# Antibody mutations at a mixed polar and oily site on a PAZ domain

The target, a PAZ domain-containing protein from Triticinae, poses a problem of mixed chemistry. Its site combines oily methionine and isoleucine side chains with charged glutamates and accessible backbone. An antibody Fv must cover the oily parts without leaving buried polar groups unpaired. All structures and outcomes here are model predictions, not experimental measurements.

Target: MGLSLNIDMSSTAFIEALPVIDFVAQILGKDVMSRPLSDANRIKIKKALRGVKVEVTHRENVRRKYRISGVTAQPTHELIFPIDDQMNMKSVVEYFKEMYGFTIQQSHLPCLMVGNQKKANYLPMEPARLLRVRDTQRG

Starting antibody: VH: EVQLQQSGAELVRPGASVKLSCTASGFTFTNYLSHWVKQRPEQGLEWIGRILMSQGLIRYAPKFQDKATITADTSSNTAYLQLSSLTSEDTAVYYCTRGNRDKVNLMNYWGQGTTLTVSS VL: DIQMTQTTSSLSASLGDRVTISCRASQDVGDKLNWYQQKPDGTVKLLIYYATNLQSGVPSRFSGSGSGTDYSLTISNLEQEDIATYFCQQSRNSPFTFGGGTKVEIK

Here is the predicted structure of the unmutated complex.
Amino acid sequence: MGLSLNIDMSSTAFIEALPVIDFVAQILGKDVMSRPLSDANRIKIKKALRGVKVEVTHRENVRRKYRISGVTAQPTHELIFPIDDQMNMKSVVEYFKEMYGFTIQQSHLPCLMVGNQKKANYLPMEPARLLRVRDTQRG
Amino acid sequence: EVQLQQSGAELVRPGASVKLSCTASGFTFTNYLSHWVKQRPEQGLEWIGRILMSQGLIRYAPKFQDKATITADTSSNTAYLQLSSLTSEDTAVYYCTRGNRDKVNLMNYWGQGTTLTVSS
Amino acid sequence: DIQMTQTTSSLSASLGDRVTISCRASQDVGDKLNWYQQKPDGTVKLLIYYATNLQSGVPSRFSGSGSGTDYSLTISNLEQEDIATYFCQQSRNSPFTFGGGTKVEIK
């Protein structure tokens, strides 16, 4: 049967709203998260997060969803990017404070790289929550 | 400590070109915005442009677009300002500056300035 | 381009005076207004950033105020070392632009 009842839950998303910070802490350990990440640890979380969907919590009126394409090599506090076509620059830390009133507390951690556009967008881990869409499979 | 050491005074003829340098110590220049500022007597301060060395992102003020060329050498931690087709209007002190890590468009640190005199 | 105007090009004041320097932008700069001090020897340093924030190491007698297009720098108790030229500057949009400067002298 095509599961008209949806008993196998194959068409039903199960969303796990786990903060990305907590997920990364589960992978690396809480004490590792208090320090800048080694290249090995950065690669480990990149592999774990690539392709995963997230939603953002720093915007009160909008819950946008993104797919993670990677993590930055630099910590968040070192990231500078153009905010418009006139090449006006901002740091990620300042941008989130000014645009969203969001103060990044763990700016030593890498940013997520998100989006599927021509330019990568930076998303700090702190305002991101995992969206884990799981199909319940029936064997 | 953060220091910006600029090259020495220059006396050049009209029509020539000159290349001024700014070498940073106490930090890695490549991940900061570095700005160039011109000061003529009675004319005040004018922003020439800036570079982000790590990404090769250069922006000029429109009035300097055809006058100035900003370059950098990451291996020597040095930024350069080249000025072409010099005229008496180019006689000025030229400062290099460095921005803040998170407030990147501020000019927190200033070099000592380089005096350029264009005289026939 | 955003024009920055400091209508007072020089002023004289006595030690201990309260001195206020004005700056006007040709359009709203969204608090991205900074103040620099240039000493007679040419040394330049940042005093105030984003209209009101005191840069680290700057004496508390300096303060900034204003919003939109109108901004001021105040020295609450003028000292000999404050003899300098003070420039406002907007960092809202490139090209970043400076006011013409206000020279402060002791009379």

Numbering is sequential along each chain. Each round mutates the current lead, initially the starting antibody, and is compared with it.

## Round 1: heavy-chain glycine 56 to asparagine; light-chain asparagine 93 to lysine and serine 94 to alanine

The variant ranks about the same, so the current lead stays. Light-chain Ala94 adds packing against target Met87 and retains serine's hydrogen bond to Asn88, which uses the antibody's backbone. Light-chain position 93 still only grazes Asn88, and heavy-chain position 56 makes no lasting contact.

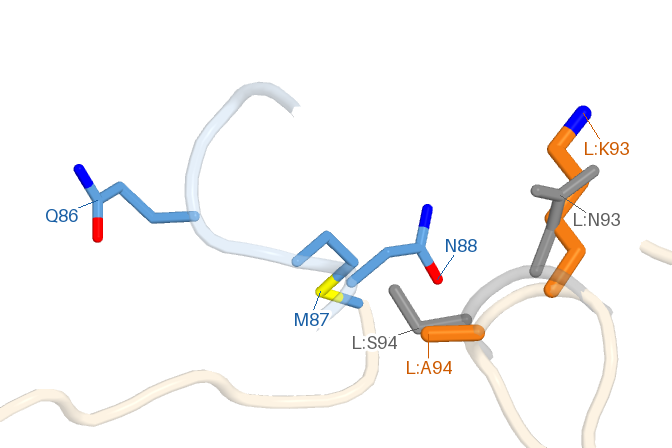
Light-chain serine 94 to alanine and asparagine 93 to lysine beside target Gln86, Met87 and Asn88, with old side chains gray, new ones orange and target residues blue. Each close-up shows one of several predicted models, with close polar atoms joined by dashes; the text follows the consensus of the predictions, so the two can differ.

## Round 2: heavy-chain glutamine 55 to lysine

Predicted affinity is essentially unchanged, and the mutation is dropped. In CDR-H2, lysine keeps glutamine's hydrogen bond to the target's Ile80 backbone and adds one to Tyr122. The extra bond may merely replace one with water.

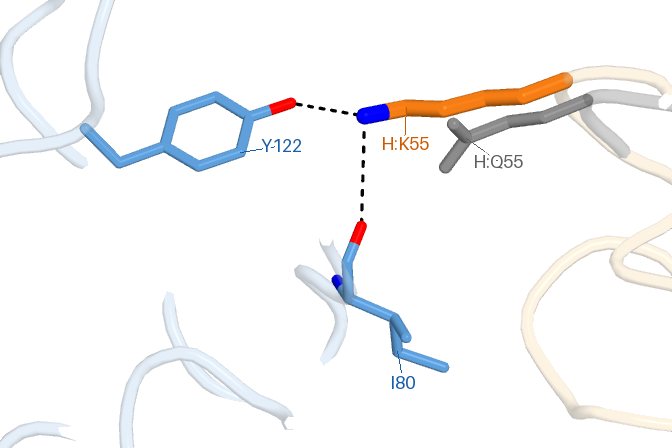
Heavy-chain glutamine 55 to lysine near target Ile80 and Tyr122.

## Round 3: heavy-chain asparagine 31 to arginine and valine 104 to threonine; light-chain tyrosine 50 to aspartate

This combination ranks worse and is discarded. It has no reliable pose, so only the old contacts offer clues. Heavy-chain Asn31 is peripheral, but Val104 lies against target Ile80, Met89 and Lys90, where threonine would introduce a hydroxyl. Light-chain Tyr50 packs against and hydrogen-bonds to target Glu94, which aspartate could repel.

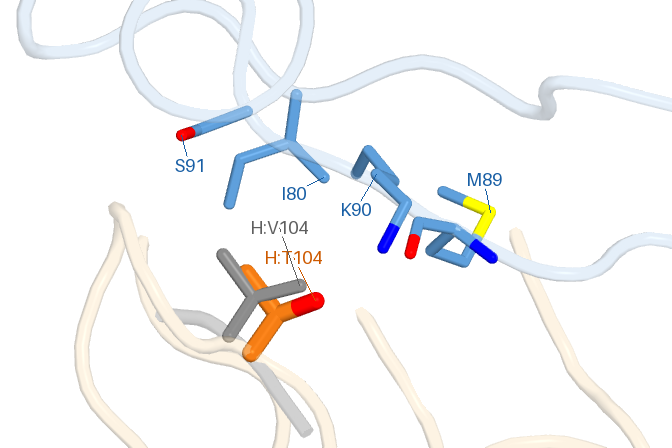
Heavy-chain valine 104 to threonine, overlaid on the earlier pose, with target Ile80, Met89, Lys90 and Ser91.

## Round 4: heavy-chain aspartate 102 to isoleucine

Predicted affinity increases, making this the current lead. In CDR-H3, aspartate offers only a hydrogen bond from its backbone to target Ser91. Isoleucine keeps that bond and packs against His77, Val93 and Glu94. The gain probably comes from covering this surface and removing a negative charge near the target's glutamates.

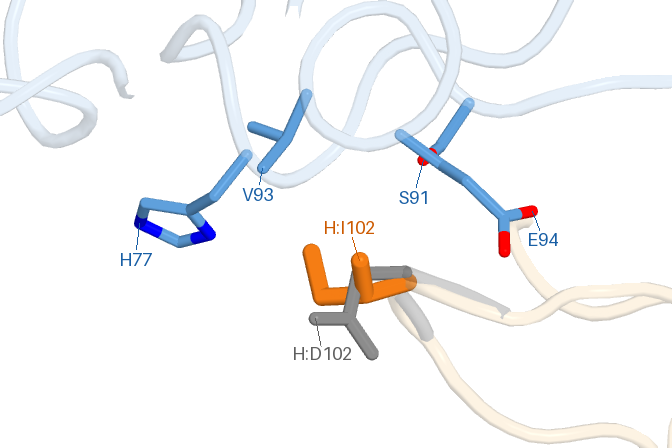
Heavy-chain aspartate 102 to isoleucine among target His77, Ser91, Val93 and Glu94.

## Round 5: heavy-chain lysine 103 to asparagine and asparagine 105 to arginine; light-chain threonine 52 to proline

The variant ranks far worse, and the current lead stands. Its pose is uncertain. A shorter residue might lose heavy-chain Lys103's packing on target Glu94, while bulky arginine might disrupt Asn105's hydrogen bond to the Met89 backbone. Light-chain Thr52 has no stable contact, though proline could distort its loop.

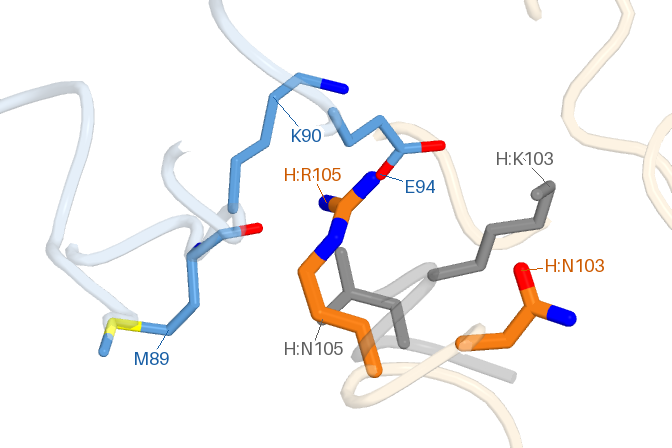
Heavy-chain asparagine 105 to arginine and lysine 103 to asparagine, overlaid on the earlier pose, with target Met89, Lys90 and Glu94.

## Round 6: heavy-chain leucine 33 to phenylalanine and arginine 101 to tyrosine; light-chain serine 94 to asparagine

Predicted affinity decreases sharply, and none of these is kept. The model cannot place the antibody with confidence. Tyrosine cannot reproduce heavy-chain Arg101's salt bridge to target Glu78, and phenylalanine may crowd Met89, where Leu33 packs. Light-chain Ser94's backbone bond to Asn88 could also be disturbed.

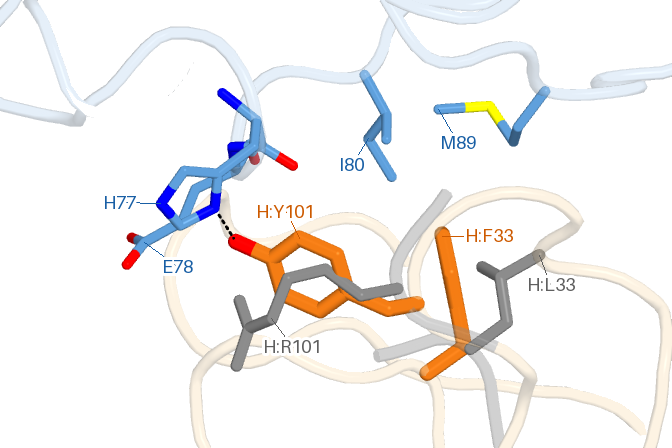
Heavy-chain arginine 101 to tyrosine and leucine 33 to phenylalanine near target His77, Glu78, Ile80 and Met89.

## Round 7: heavy-chain isoleucine 102 to valine and valine 104 to isoleucine; light-chain arginine 92 to histidine

These conservative-looking mutations rank far worse and are set aside. Heavy-chain Val102 loses packing against target His77, and Ile104 loses the lead's contact with Ser91. Light-chain position 92 stays at the fringe of Asn88. CDR-H3 may need a precise fit, but such modest contact changes do not fully explain the drop.

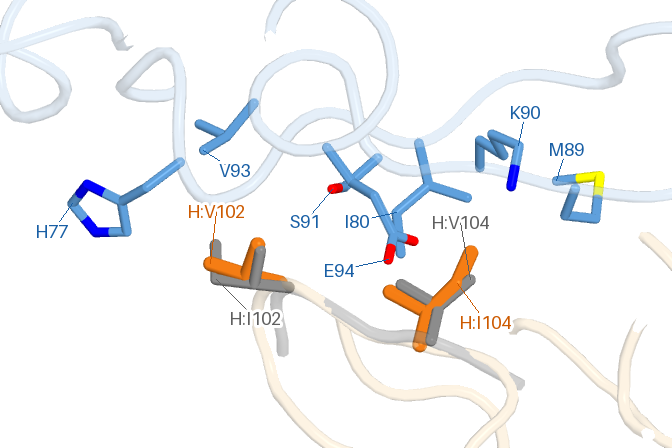
Heavy-chain valine 104 to isoleucine and isoleucine 102 to valine, with target His77, Ile80, Met89, Ser91 and Val93.

## Round 8: heavy-chain isoleucine 102 to leucine; light-chain arginine 92 to lysine and serine 94 to aspartate

A large decrease in predicted affinity leaves the current lead in place. No dependable pose emerges. Leucine branches differently from heavy-chain Ile102 and may fit poorly against target His77, Val93 and Glu94. The light-chain mutations, both beside Asn88 and one adding a negative charge, could also be responsible.

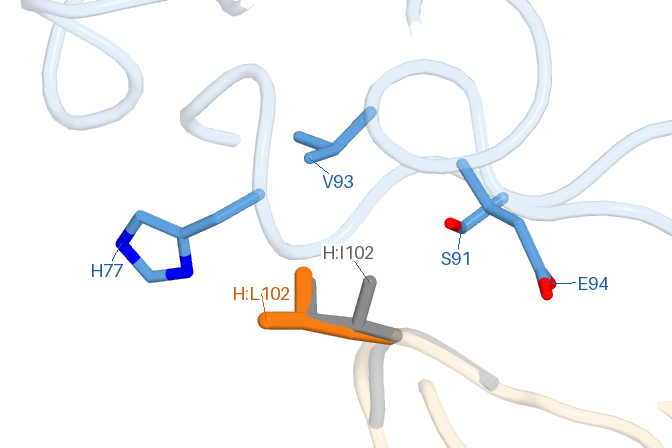
Heavy-chain isoleucine 102 to leucine beside target His77, Ser91, Val93 and Glu94.

## Round 9: heavy-chain asparagine 31 to proline and leucine 57 to phenylalanine; light-chain tyrosine 50 to asparagine

The result ranks far worse, without a settled pose, and is dropped. Proline may strain CDR-H1 near target Glu78, and phenylalanine may be too large where heavy-chain Leu57 meets Met87. As in round 3, the light chain gives up the ring that rests on target Glu94.

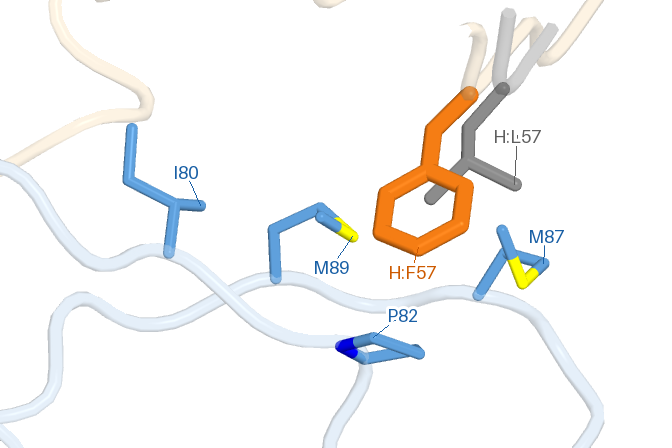
Heavy-chain leucine 57 to phenylalanine near target Ile80, Pro82, Met87 and Met89.

## Round 10: heavy-chain arginine 50 to asparagine and arginine 101 to threonine; light-chain asparagine 93 to phenylalanine

Predicted affinity decreases, so the current lead remains. Heavy-chain Asn50 loses arginine's hydrogen bond to the target's Met87 backbone and its packing on Met89. Heavy-chain Thr101 forfeits the Glu78 salt bridge, while light-chain Phe93 only brushes Asn88. The shorter heavy-chain replacements probably lack the necessary reach.

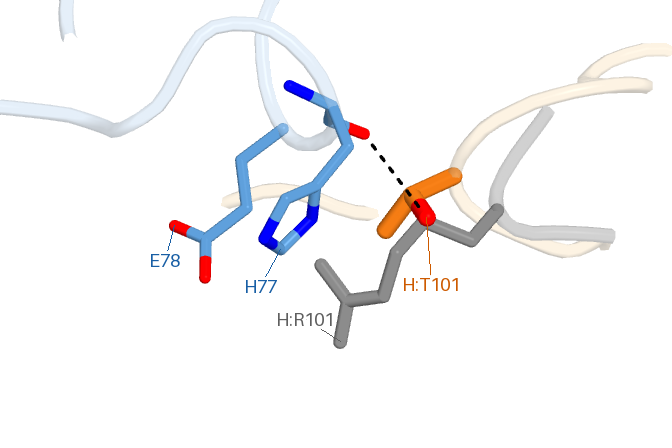
Heavy-chain arginine 101 to threonine near target His77 and Glu78.

## Round 11: heavy-chain methionine 53 to alanine, arginine 59 to lysine and lysine 103 to tyrosine

This set ranks better and becomes the current lead. Position 53 remains out of contact. Lys59 keeps the hydrogen bond to the target's Gln86 backbone but loses arginine's other bond to that residue. Tyr103 packs on target Glu94 as lysine does, perhaps offering a broader surface.

Elsewhere, heavy-chain Leu57 gains packing on target Met89 and Arg101 bonds to the Glu78 backbone. Light-chain Lys32 is no longer close to the like-charged target Lys90, though Ser94 loses its Asn88 bond. No single mutation can be credited.

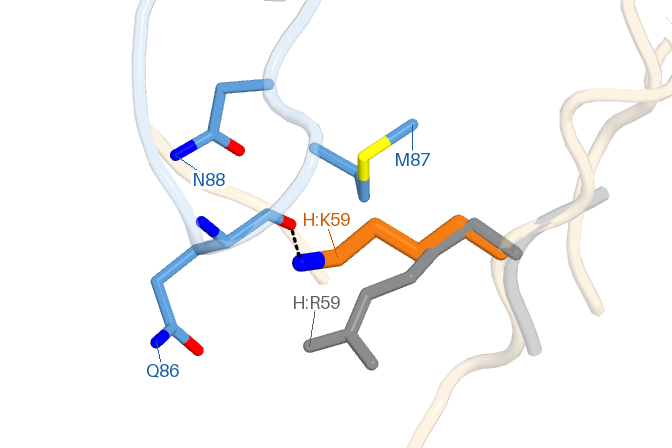
Heavy-chain arginine 59 to lysine beside target Gln86, Met87 and Asn88.

## Round 12: heavy-chain glutamine 55 to lysine and leucine 106 to valine; light-chain threonine 52 to asparagine

Predicted affinity increases, and all three enter the current lead. Heavy-chain Lys55 trades the bond to the target's Ile80 backbone for one to Tyr122. The other two positions make no lasting contact.

Heavy-chain Asn31 gains a hydrogen bond to target Glu78, and Leu52 takes up packing on Met89 as Leu33 loses it. Heavy-chain Val104 leaves target Lys90, which light-chain Lys32 again approaches. Since Lys55 alone makes no clear difference in round 2, the gain may reflect indirect loop adjustments or the changed background.

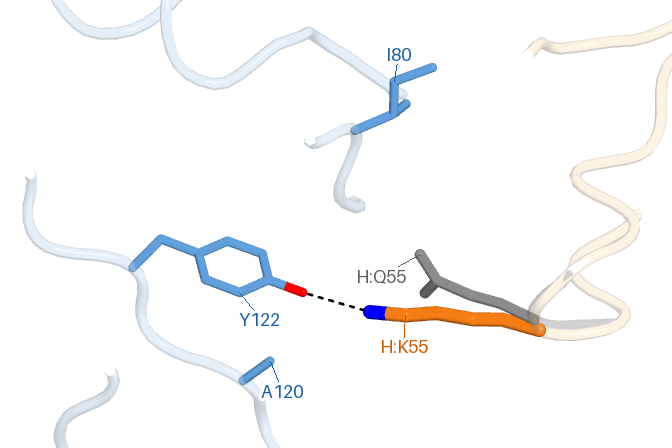
Heavy-chain glutamine 55 to lysine near target Ile80, Ala120 and Tyr122.

## Round 13: heavy-chain valine 104 to glutamate

On its own, this mutation ranks far worse and is discarded. The model finds no convincing pose. Valine sits against target Ile80 and Met89, where a carboxylate would probably shed water without finding a partner.

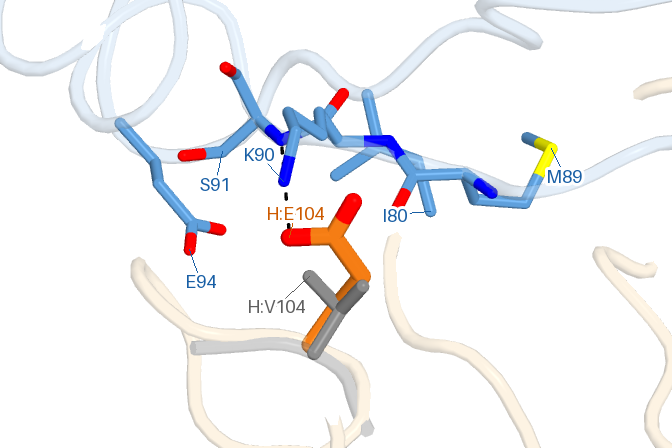
Heavy-chain valine 104 to glutamate among target Ile80, Met89, Lys90, Ser91 and Glu94.

## Round 14: heavy-chain asparagine 31 to tyrosine, tyrosine 32 to serine and isoleucine 102 to asparagine

Predicted affinity decreases steeply, so the current lead holds. Tyr31 replaces a hydrogen bond to target Glu78 with packing, and position 32 remains marginal to Ile80. Asn102 keeps its backbone bond to target Ser91 but loses packing on Val93 and Glu94. That loss is consistent with round 4, although it is not isolated here.

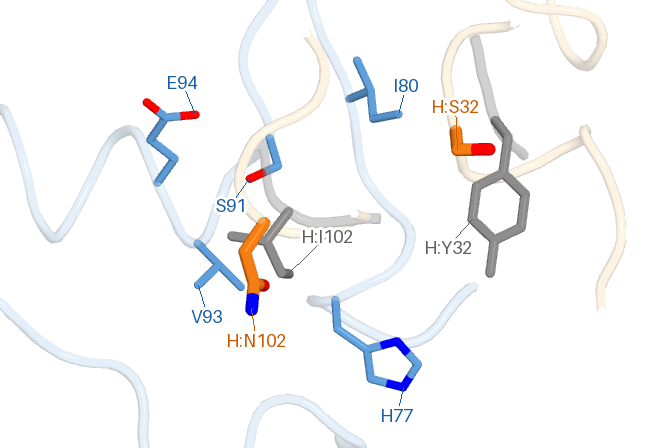
Heavy-chain isoleucine 102 to asparagine and tyrosine 32 to serine, with target His77, Ile80, Ser91, Val93 and Glu94.

## The final design

The best design carries the mutations of rounds 4, 11 and 12. It ranks far better than the start, and its interface is predicted with confidence.

Final antibody: VH: EVQLQQSGAELVRPGASVKLSCTASGFTFTNYLSHWVKQRPEQGLEWIGRILASKGLIKYAPKFQDKATITADTSSNTAYLQLSSLTSEDTAVYYCTRGNRIYVNVMNYWGQGTTLTVSS VL: DIQMTQTTSSLSASLGDRVTISCRASQDVGDKLNWYQQKPDGTVKLLIYYANNLQSGVPSRFSGSGSGTDYSLTISNLEQEDIATYFCQQSRNSPFTFGGGTKVEIK

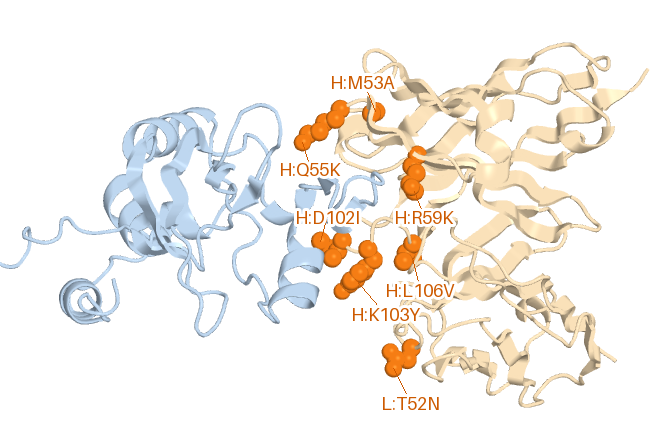
The final complex, with the target pale blue, the antibody pale orange and side chains that differ from the start as orange spheres.

## What this target wants

The predictions favor closely fitted nonpolar side chains in CDR-H3: heavy-chain Ile102 against target Val93 and Glu94, and Val104 against Ile80 and Met89. Single mutations support both choices over an acidic residue. Heavy-chain Leu52 and Leu57 extend the cover over Met89.

Other preferences are inferred from contacts and combined mutations. Target Glu94 accommodates tyrosines at heavy-chain 103 and light-chain 50, while Glu98 pairs with light-chain Lys32. Heavy-chain Asn31 and Arg101 attend to target Glu78. Long hydrogen-bond donors at heavy-chain 50, 55 and 59 reach the target's Met87 backbone, Tyr122 and Gln86 backbone, respectively.

The predictions argue against negative charge at heavy-chain 102 or 104. More tentatively, they discourage reshaping those side chains, shortening heavy-chain Arg50 or Arg101, removing light-chain Tyr50, or putting phenylalanine at heavy-chain 33 or 57.